Recognition of thiosulfate dehydrogenase by an antibody Fv

A loop leucine, ringed by the antibody's hydrophobic side chains, marked the site on thiosulfate dehydrogenase from Thermaceae. Beside it lay a helical surface rich in arginine.

Target sequence: MNRPSTLLLVLITTLVFAQPPAPSISTQAQRGMALVLQQCAACHGARLEGRYGPPLSGPHFLGRWGGRGAEELRRYILTRMPLGRAGSLSQEQTLDLLAYLLQANGVLHAETLNLEALPKLVLPRP

Starting Fv: VH: QVQLVQSGAEVKKPGASVKVSCKASGYDFIRYLIHWVRQAPGQGLEWMGYIFPVKSMIKYNEKFKGKATMTSDTSASTAYMELSSLRSDDTAVYYCARSSWDTEGFDYWGQGTTVTVSS VL: DIVMTQSPSTLSASVGDRVTITCKASQSISGWLAWYQQKPGKAPKLLISDATSLESGVPSRFSGSGSGTEFTLTISSLQPDDFATYFCQQYEETPATFGQGTKLEIK

A model of the two together, with the target as the first chain:
């Protein structure tokens, strides 16, 4: 009655093996996405589409940030956001959030982002 | 067309308060920041803070914390700045100015409100 | 606070001259810098945002350059309407801060 059957465990295992390959975003970017829902989505939208604040992905965002370095974006987020509580994000949170933004905008492909890599990363022009 | 129209000049005695208004038109008021900037006679520009019309999104320059109080009335598309405990060195022109998150330069300015504090 | 230092404080020039105004930040501000023009008794007018982006309606003789700590406003061929005071402003971090201004006077 309270014991899962071996058949149910086999079915769960079979469904896992039949699923698509693992997500293409890093664990770091997954933490960044969670931070968006907690800290950013009220103004920027849960899908980065913009709301009271501007979009954080797509042509409008890349029109402002295209050709700029990822370090520049990191510093902007770290020092200017969230509005009303600027400076409340840690360096680690900012890096996680940045990894998500860069992946959402096609700059990263599941790589872990560290501070040493930022000077070499440039956001694409739209 | 975007406009920011400020309330008229004020002459006050030391110790009084003044509330300057900034009425916005020609754009969606709740999508932009309103900044307050002062310019003492013959001096440069000094940023005092901003308000994003959502009440919890206000940032003061620490120099003016306690001196300035920023509020807004979204139904009237109007921002306010109150200066308390006025002193003679509060004599200045006070501007409101708009920015978006995208271009962050202050693209539209009010005409300025001259506040004169004298005994 | 980030200190913005402009040079020169006053600049005398003639119509047709190329003029350059420099703004130096006390620490890196990346490219988060605006330039404003102000005439006596008037509010400032935004010329350039993000160090290099010309505001709509601003004549192409105005240009901005620089990144990090040093920034330049250039007027390629000075016109009568350009005699004014010019300010830079950083918005890398709060408090936003302005340079002390450069007064551009007719020679």
């Amino acid at each position: 009655m309270n014991r899962p059957s071996t058949l149910l465990l086999v079915l769960i295992t079979t469904l896992v093996f039949a699923q698509p390959p693992a997500p293409s975003i890093s664990t770091q970017a997954q933490r960044g996405m969670a931070l968006v829902l907690q800290q950013c989505a009220a103004c920027h939208g849960a899908r980065l589409e913009g709301r009271y604040g501007p979009p954080l992905s797509g042509p409008h965002f890349l029109g402002r940030w295209g050709g700029r370095g990822a370090e520049e974006l990191r510093r902007y987020i770290l020092t200017r956001m969230p509005l009303g509580r600027a400076g409340s994000l840690s360096q680690e949170q900012t890096l996680d959030l940045l990894a998500y933004l860069l992946q959402a905008n096609g700059v990263l492909h599941a790589e872990t982002l560290n501070l040493e890599a930022l000077p070499k990363l440039v956001l694409p022009r739209p | 067309q975007v406009q920011l129209v400020q309330s008229g000049a004020e002459v006050k005695k030391p110790g009084a308060s003044v509330k300057v208004s900034c009425k916005a038109s020609g754009y969606d008021f709740i999508r932009y920041l309103i900044h307050w900037v002062r310019q003492a006679p013959g001096q440069g520009l000094e940023w005092m803070g901003y308000i994003f019309p959502v009440k919890s999104m206000i940032k003061y320059n620490e120099k003016f914390k306690g001196k300035a109080t920023m509020t807004s009335d979204t139904s009237a598309s109007t921002a306010y700045m109150e200066l308390s405990s006025l002193r003679s060195d509060d004599t200045a022109v006070y501007y409101c100015a708009r920015s978006s998150w995208d271009t962050e330069g202050f693209d539209y300015w009010g005409q300025g409100t001259t506040v004169t504090v004298s005994s | 606070d980030i200190v913005m230092t402009q040079s020169p404080s006053t600049l005398s020039a003639s119509v047709g001259d190329r003029v350059t105004i420099t703004c130096k930040a006390s620490q890196s501000i990346s490219g988060w810098l605006a330039w404003y023009q102000q005439k006596p008794g008037k509010a400032p007018k935004l010329l350039i945002s993000d160090a290099t982006s010309l505001e709509s309606g601003v004549p192409s003789r105005f240009s901005g350059s620089g990144s990090g700590t040093e920034f330049t406003l250039t007027i390629s061929s000075l016109q009568p309407d350009d005699f004014a005071t010019y300010f830079c402003q950083q918005y890398e971090e709060t408090p936003a801060t302005f340079g002390q201004g450069t007064k551009l006077e007719i020679k």

All structures and changes in binding described here were computed, and none was checked by experiment. Antibody residues are labelled heavy or light and numbered sequentially along each chain. At the start, heavy L33, Y50, F52, M57 and W101 surrounded the leucine, target L83, while heavy E104, light D50 and light E92 paired with target arginines. Each variant was built on the best design so far, called the reference.

1. Light W32F appeared to leave predicted affinity about where it was, and the reference stood. The tryptophan had rested against target R64, W65, R68, E72 and Y76, whereas phenylalanine reached only E72 and Y76. Heavy E104 also lost its salt bridge to target R64. The larger ring's extra reach seemed dispensable.

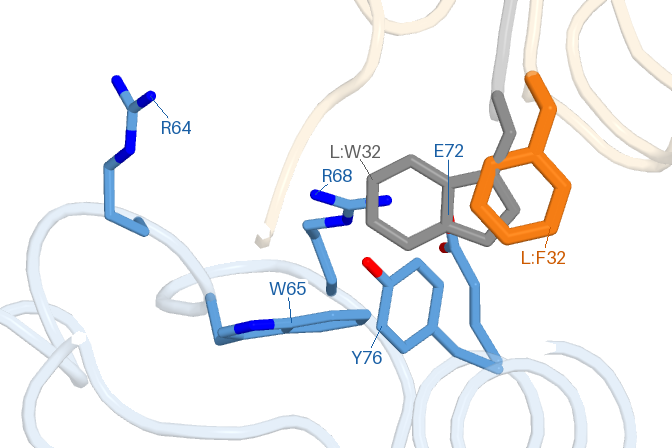
Light W32F, with the old side chain in gray, the new in orange, and target R64, W65, R68, E72 and Y76 in blue. Only one of the repeated predictions is pictured each time, with dashes for its possible hydrogen bonds; the discussion ignores those that don't recur across predictions.

2. With light A96F, predicted binding went up, and the variant became the reference. Alanine had made no lasting contact, but phenylalanine lay against target R80. An aromatic ring offers a broad surface to arginine's long side chain and flat guanidinium group, which probably explained the gain.

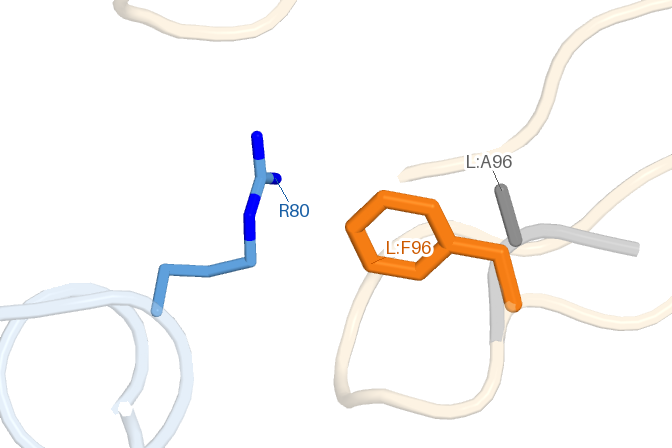
Light A96F beside target R80.

3. The computed affinity of heavy D102N+T103I fell far below that of the reference. Heavy D102 had made a backbone hydrogen bond with target Y76, while heavy T103 touched that tyrosine and hydrogen-bonded to target R64. The variant could not be placed reliably on the target, so no new contacts could explain the drop. Losing a charge and a hydroxyl near arginines was a plausible cause.

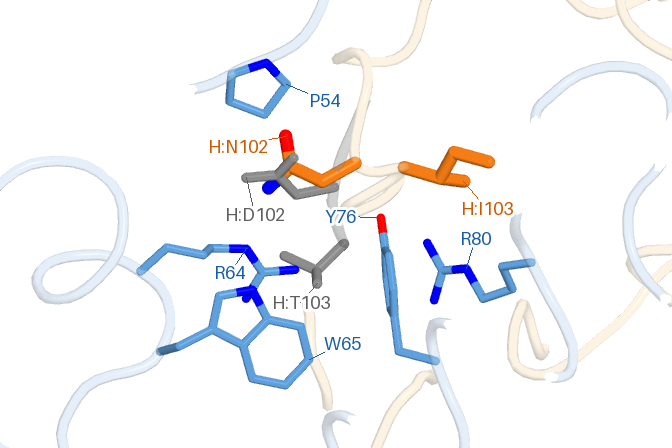
Heavy D102N+T103I with target R64, Y76 and R80.

4. Light E92Y+T94Y appeared to leave predicted affinity much higher, and both mutations were carried forward. Light 92 exchanged a salt bridge to target R75 and a backbone hydrogen bond to target T79 for a backbone hydrogen bond to target R80. Light 94, previously without a stable contact, now set a ring against that same arginine. Further enclosure of target R80 may have outweighed the lost ion pair, though neither mutation was tested alone.

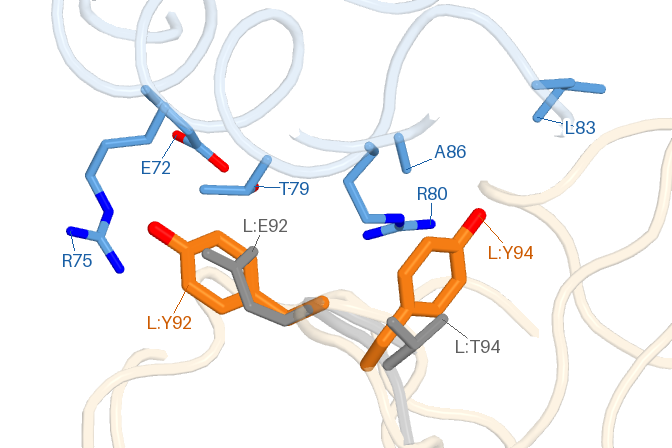
Light E92Y+T94Y, with the old binder superimposed on the new pose, near target R75, T79 and R80.

5. With heavy W101S, modelled binding went down, and tryptophan was retained. Its indole had spanned target H44, G53, P54, M81 and L83, and the residue had hydrogen-bonded to target Y76. Serine held no persistent contact, presumably being too small to fill the space among these loops.

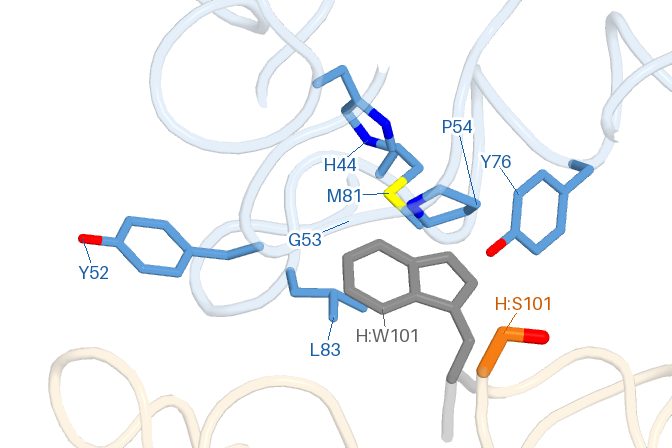
Heavy W101S with target H44, G53, P54, Y76, M81 and L83.

6. The affinity predicted for heavy F52Y+I58T trailed that of the reference. The new tyrosine kept the contacts with target Y52 and L83 and added a hydrogen bond to the backbone of target Y52, while heavy M57 lost touch with target C43. Heavy 58 only grazed target G84 before and after. The new bond may not have repaid the cost of burying a hydroxyl, but this pair alone could not assign the loss.

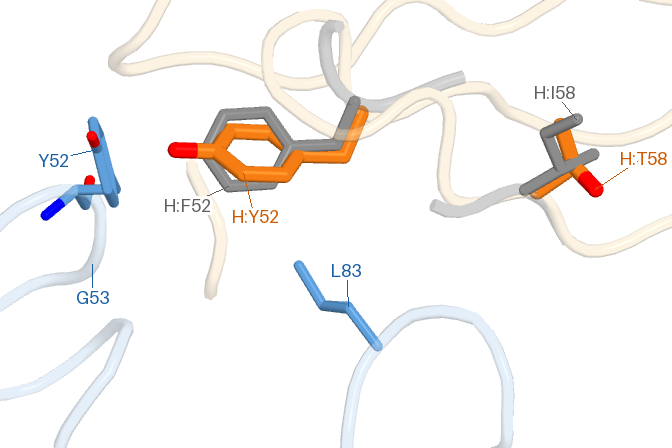
Heavy F52Y+I58T with target Y52, G53 and L83.

7. Light W32Y seemed to leave computed affinity essentially unchanged and was not adopted. In this reference the tryptophan lay against target W65, R68 and Y76. Tyrosine kept the last contact and hydrogen-bonded to target R68 and E72. Together with the phenylalanine variant, this suggested that different aromatic rings served about equally here.

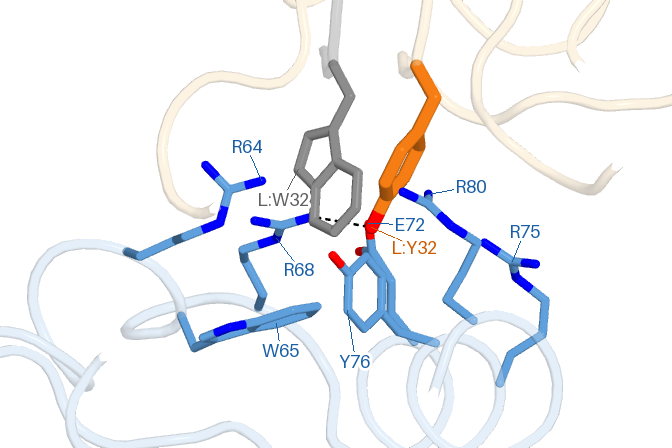
Light W32Y with target W65, R68, E72 and Y76.

8. With light S30D+Y92F, predicted binding declined, and the reference stood. Light S30 had hydrogen-bonded to target E72; aspartate gained a salt bridge to target R75 but brought its negative charge close to that glutamate. Light F92 leaned on target R75 without the tyrosine's backbone hydrogen bond to target R80, and light E93 lost its salt bridge to target R75. Either repulsion or the lost bonds could have been responsible.

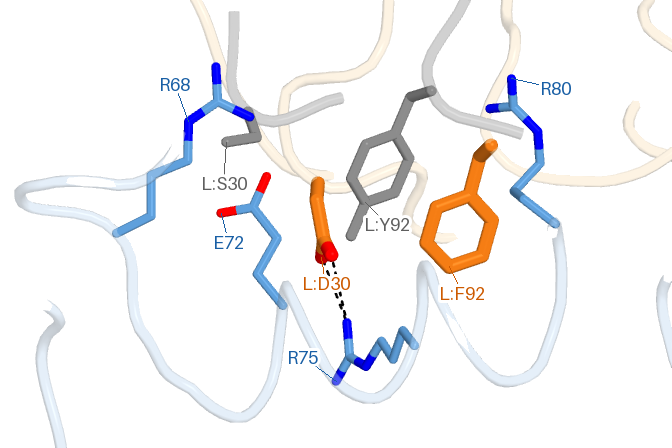
Light S30D+Y92F with target R68, E72, R75 and R80.

9. The expected affinity of heavy I58T + light W32Y roughly equalled that of the reference, and neither mutation was kept. Light Y32 again traded some packing for hydrogen bonds to target R68 and E72, and heavy 58 still only brushed target G84. Since light W32Y alone had been neutral, heavy I58T appeared neutral too, making heavy F52Y the likelier cause of the loss in variant 6.

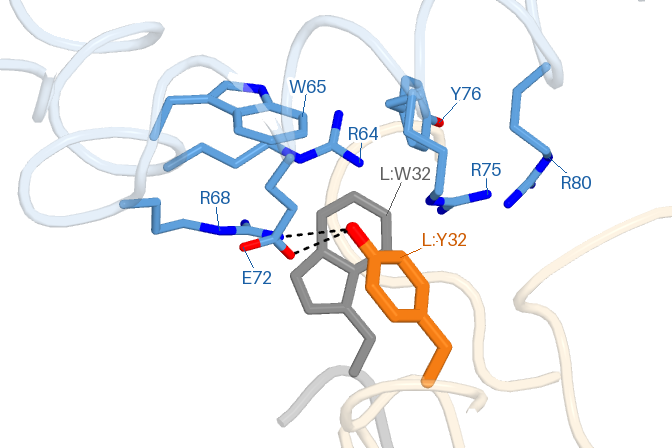
Light W32Y with target R64, R68, E72 and Y76.

10. Heavy M57V + light Y92F appeared to leave predicted affinity much lower, and the pair was dropped. Methionine had reached target C43 and L83, but the shorter, branched valine met only L83. Light 92 again exchanged its backbone hydrogen bond to target R80 for contact with target R75. Both losses may have contributed.

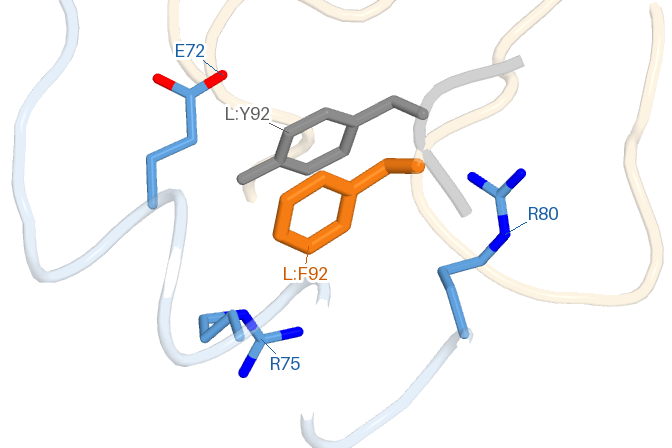
Light Y92F with target E72, R75 and R80.

11. With heavy T103F, computed binding weakened, and threonine stayed. The backbone hydrogen bond to target R64 survived, but the contact with target Y76 did not. The ring was perhaps too bulky to sit where the small threonine had fitted.

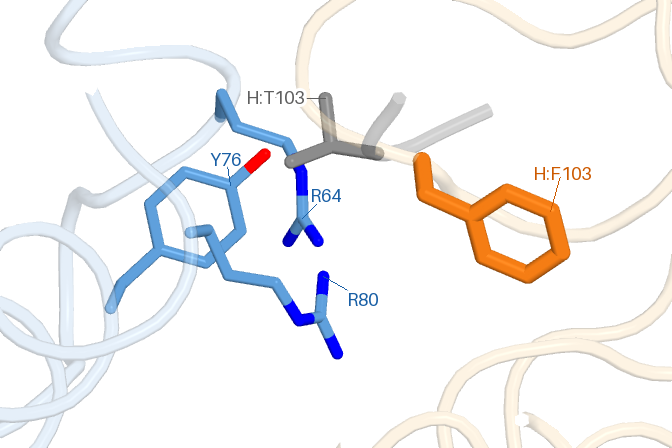
Heavy T103F with target R64, Y76 and R80.

12. The modelled affinity of heavy M57I + light Y92F fell short of that of the reference. Isoleucine, like valine, kept target L83 and lost target C43, and light F92 again touched target R75 instead of bonding to target R80. The loss was milder than in variant 10, which differed only at heavy 57, so isoleucine's extra carbon may have replaced more of methionine's bulk.

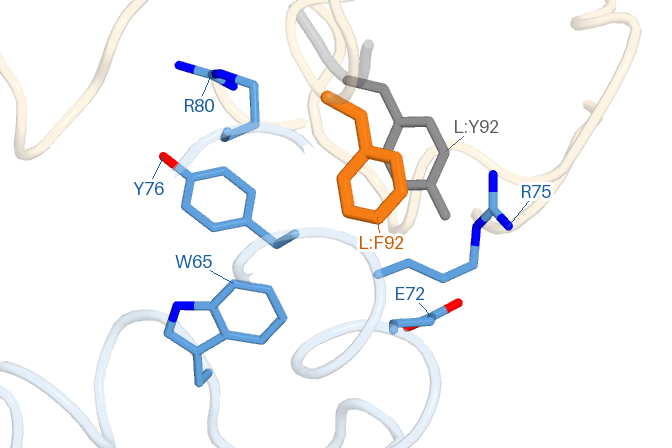
Light Y92F with target W65, E72, R75, Y76 and R80.

13. Heavy M57I+D102F seemed to leave predicted affinity lower, and the reference was kept. Isoleucine again missed target C43. In this reference heavy D102 touched target Y76 and L83, hydrogen-bonded to the former, and held target R80 by a salt bridge and a backbone hydrogen bond. Phenylalanine met only target P54, and heavy W101 lost target H44 and G53. Removing the polar network was probably costly, although its share was not isolated.

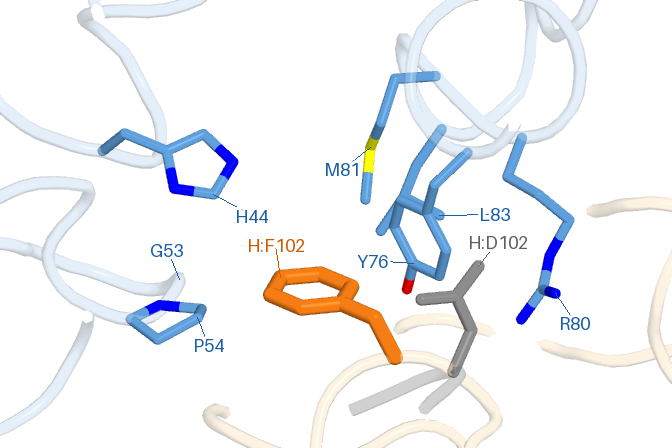
Heavy D102F with target P54, Y76, R80 and L83.

14. With heavy L33F + light G31D, predicted binding rose, and the variant became the reference. Heavy L33 had by now only skimmed target L83, whereas phenylalanine settled against it. Light G31 had lacked a stable contact, and aspartate formed a salt bridge to target R68, despite lying near the like charge of target E72. Fuller packing, the new ion pair or both could have supplied the gain.

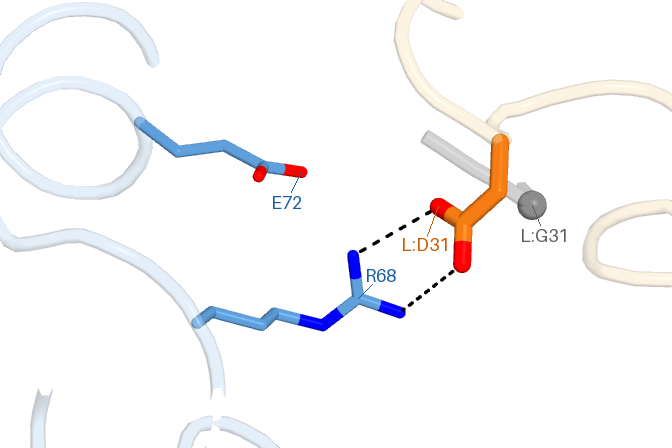
Light G31D with target R68 and E72.

The best design overall carried heavy L33F and light G31D+E92Y+T94Y+A96F. It was predicted to bind far better than the start, and its interface was modelled with confidence.

Final Fv: VH: QVQLVQSGAEVKKPGASVKVSCKASGYDFIRYFIHWVRQAPGQGLEWMGYIFPVKSMIKYNEKFKGKATMTSDTSASTAYMELSSLRSDDTAVYYCARSSWDTEGFDYWGQGTTVTVSS VL: DIVMTQSPSTLSASVGDRVTITCKASQSISDWLAWYQQKPGKAPKLLISDATSLESGVPSRFSGSGSGTEFTLTISSLQPDDFATYFCQQYYEYPFTFGQGTKLEIK

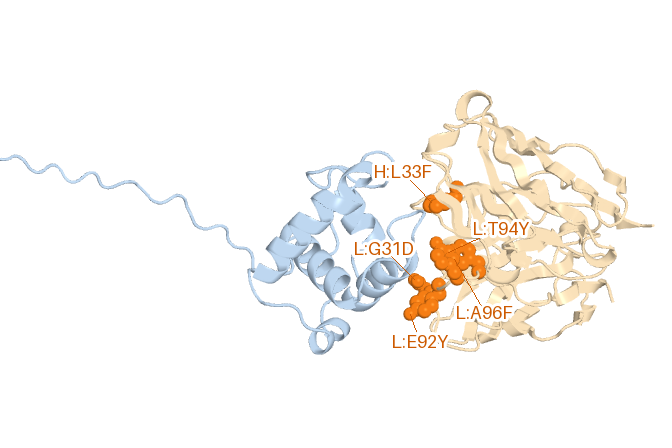
The final complex, with the target in pale blue, the binder in pale orange and the side chains that differ from the start as orange spheres.

The predictions favored a binder that enclosed two target residues, L83 and R80. Around target L83 they favored large hydrophobic side chains: heavy F33, Y50, F52, M57 and W101, with the clearest evidence for the tryptophan. Around target R80 they favored aromatic rings at light 94 and 96, accompanied by light Y92, which finally lay against target R75. Acidic heavy E104, light D31 and light E93 paired with the target's arginines, and small polar residues suited heavy 102 and 103. Light 32 accepted each aromatic residue tried, and heavy 58 tolerated threonine.

The changes to avoid, by these predictions, were a small side chain at heavy 101, a bulky ring at heavy 103 and probably a hydroxyl at heavy 52. Branched residues at heavy 57, loss of the heavy 102 carboxylate, light S30D and light Y92F also accompanied weaker predicted binding, although each was seen only alongside another mutation.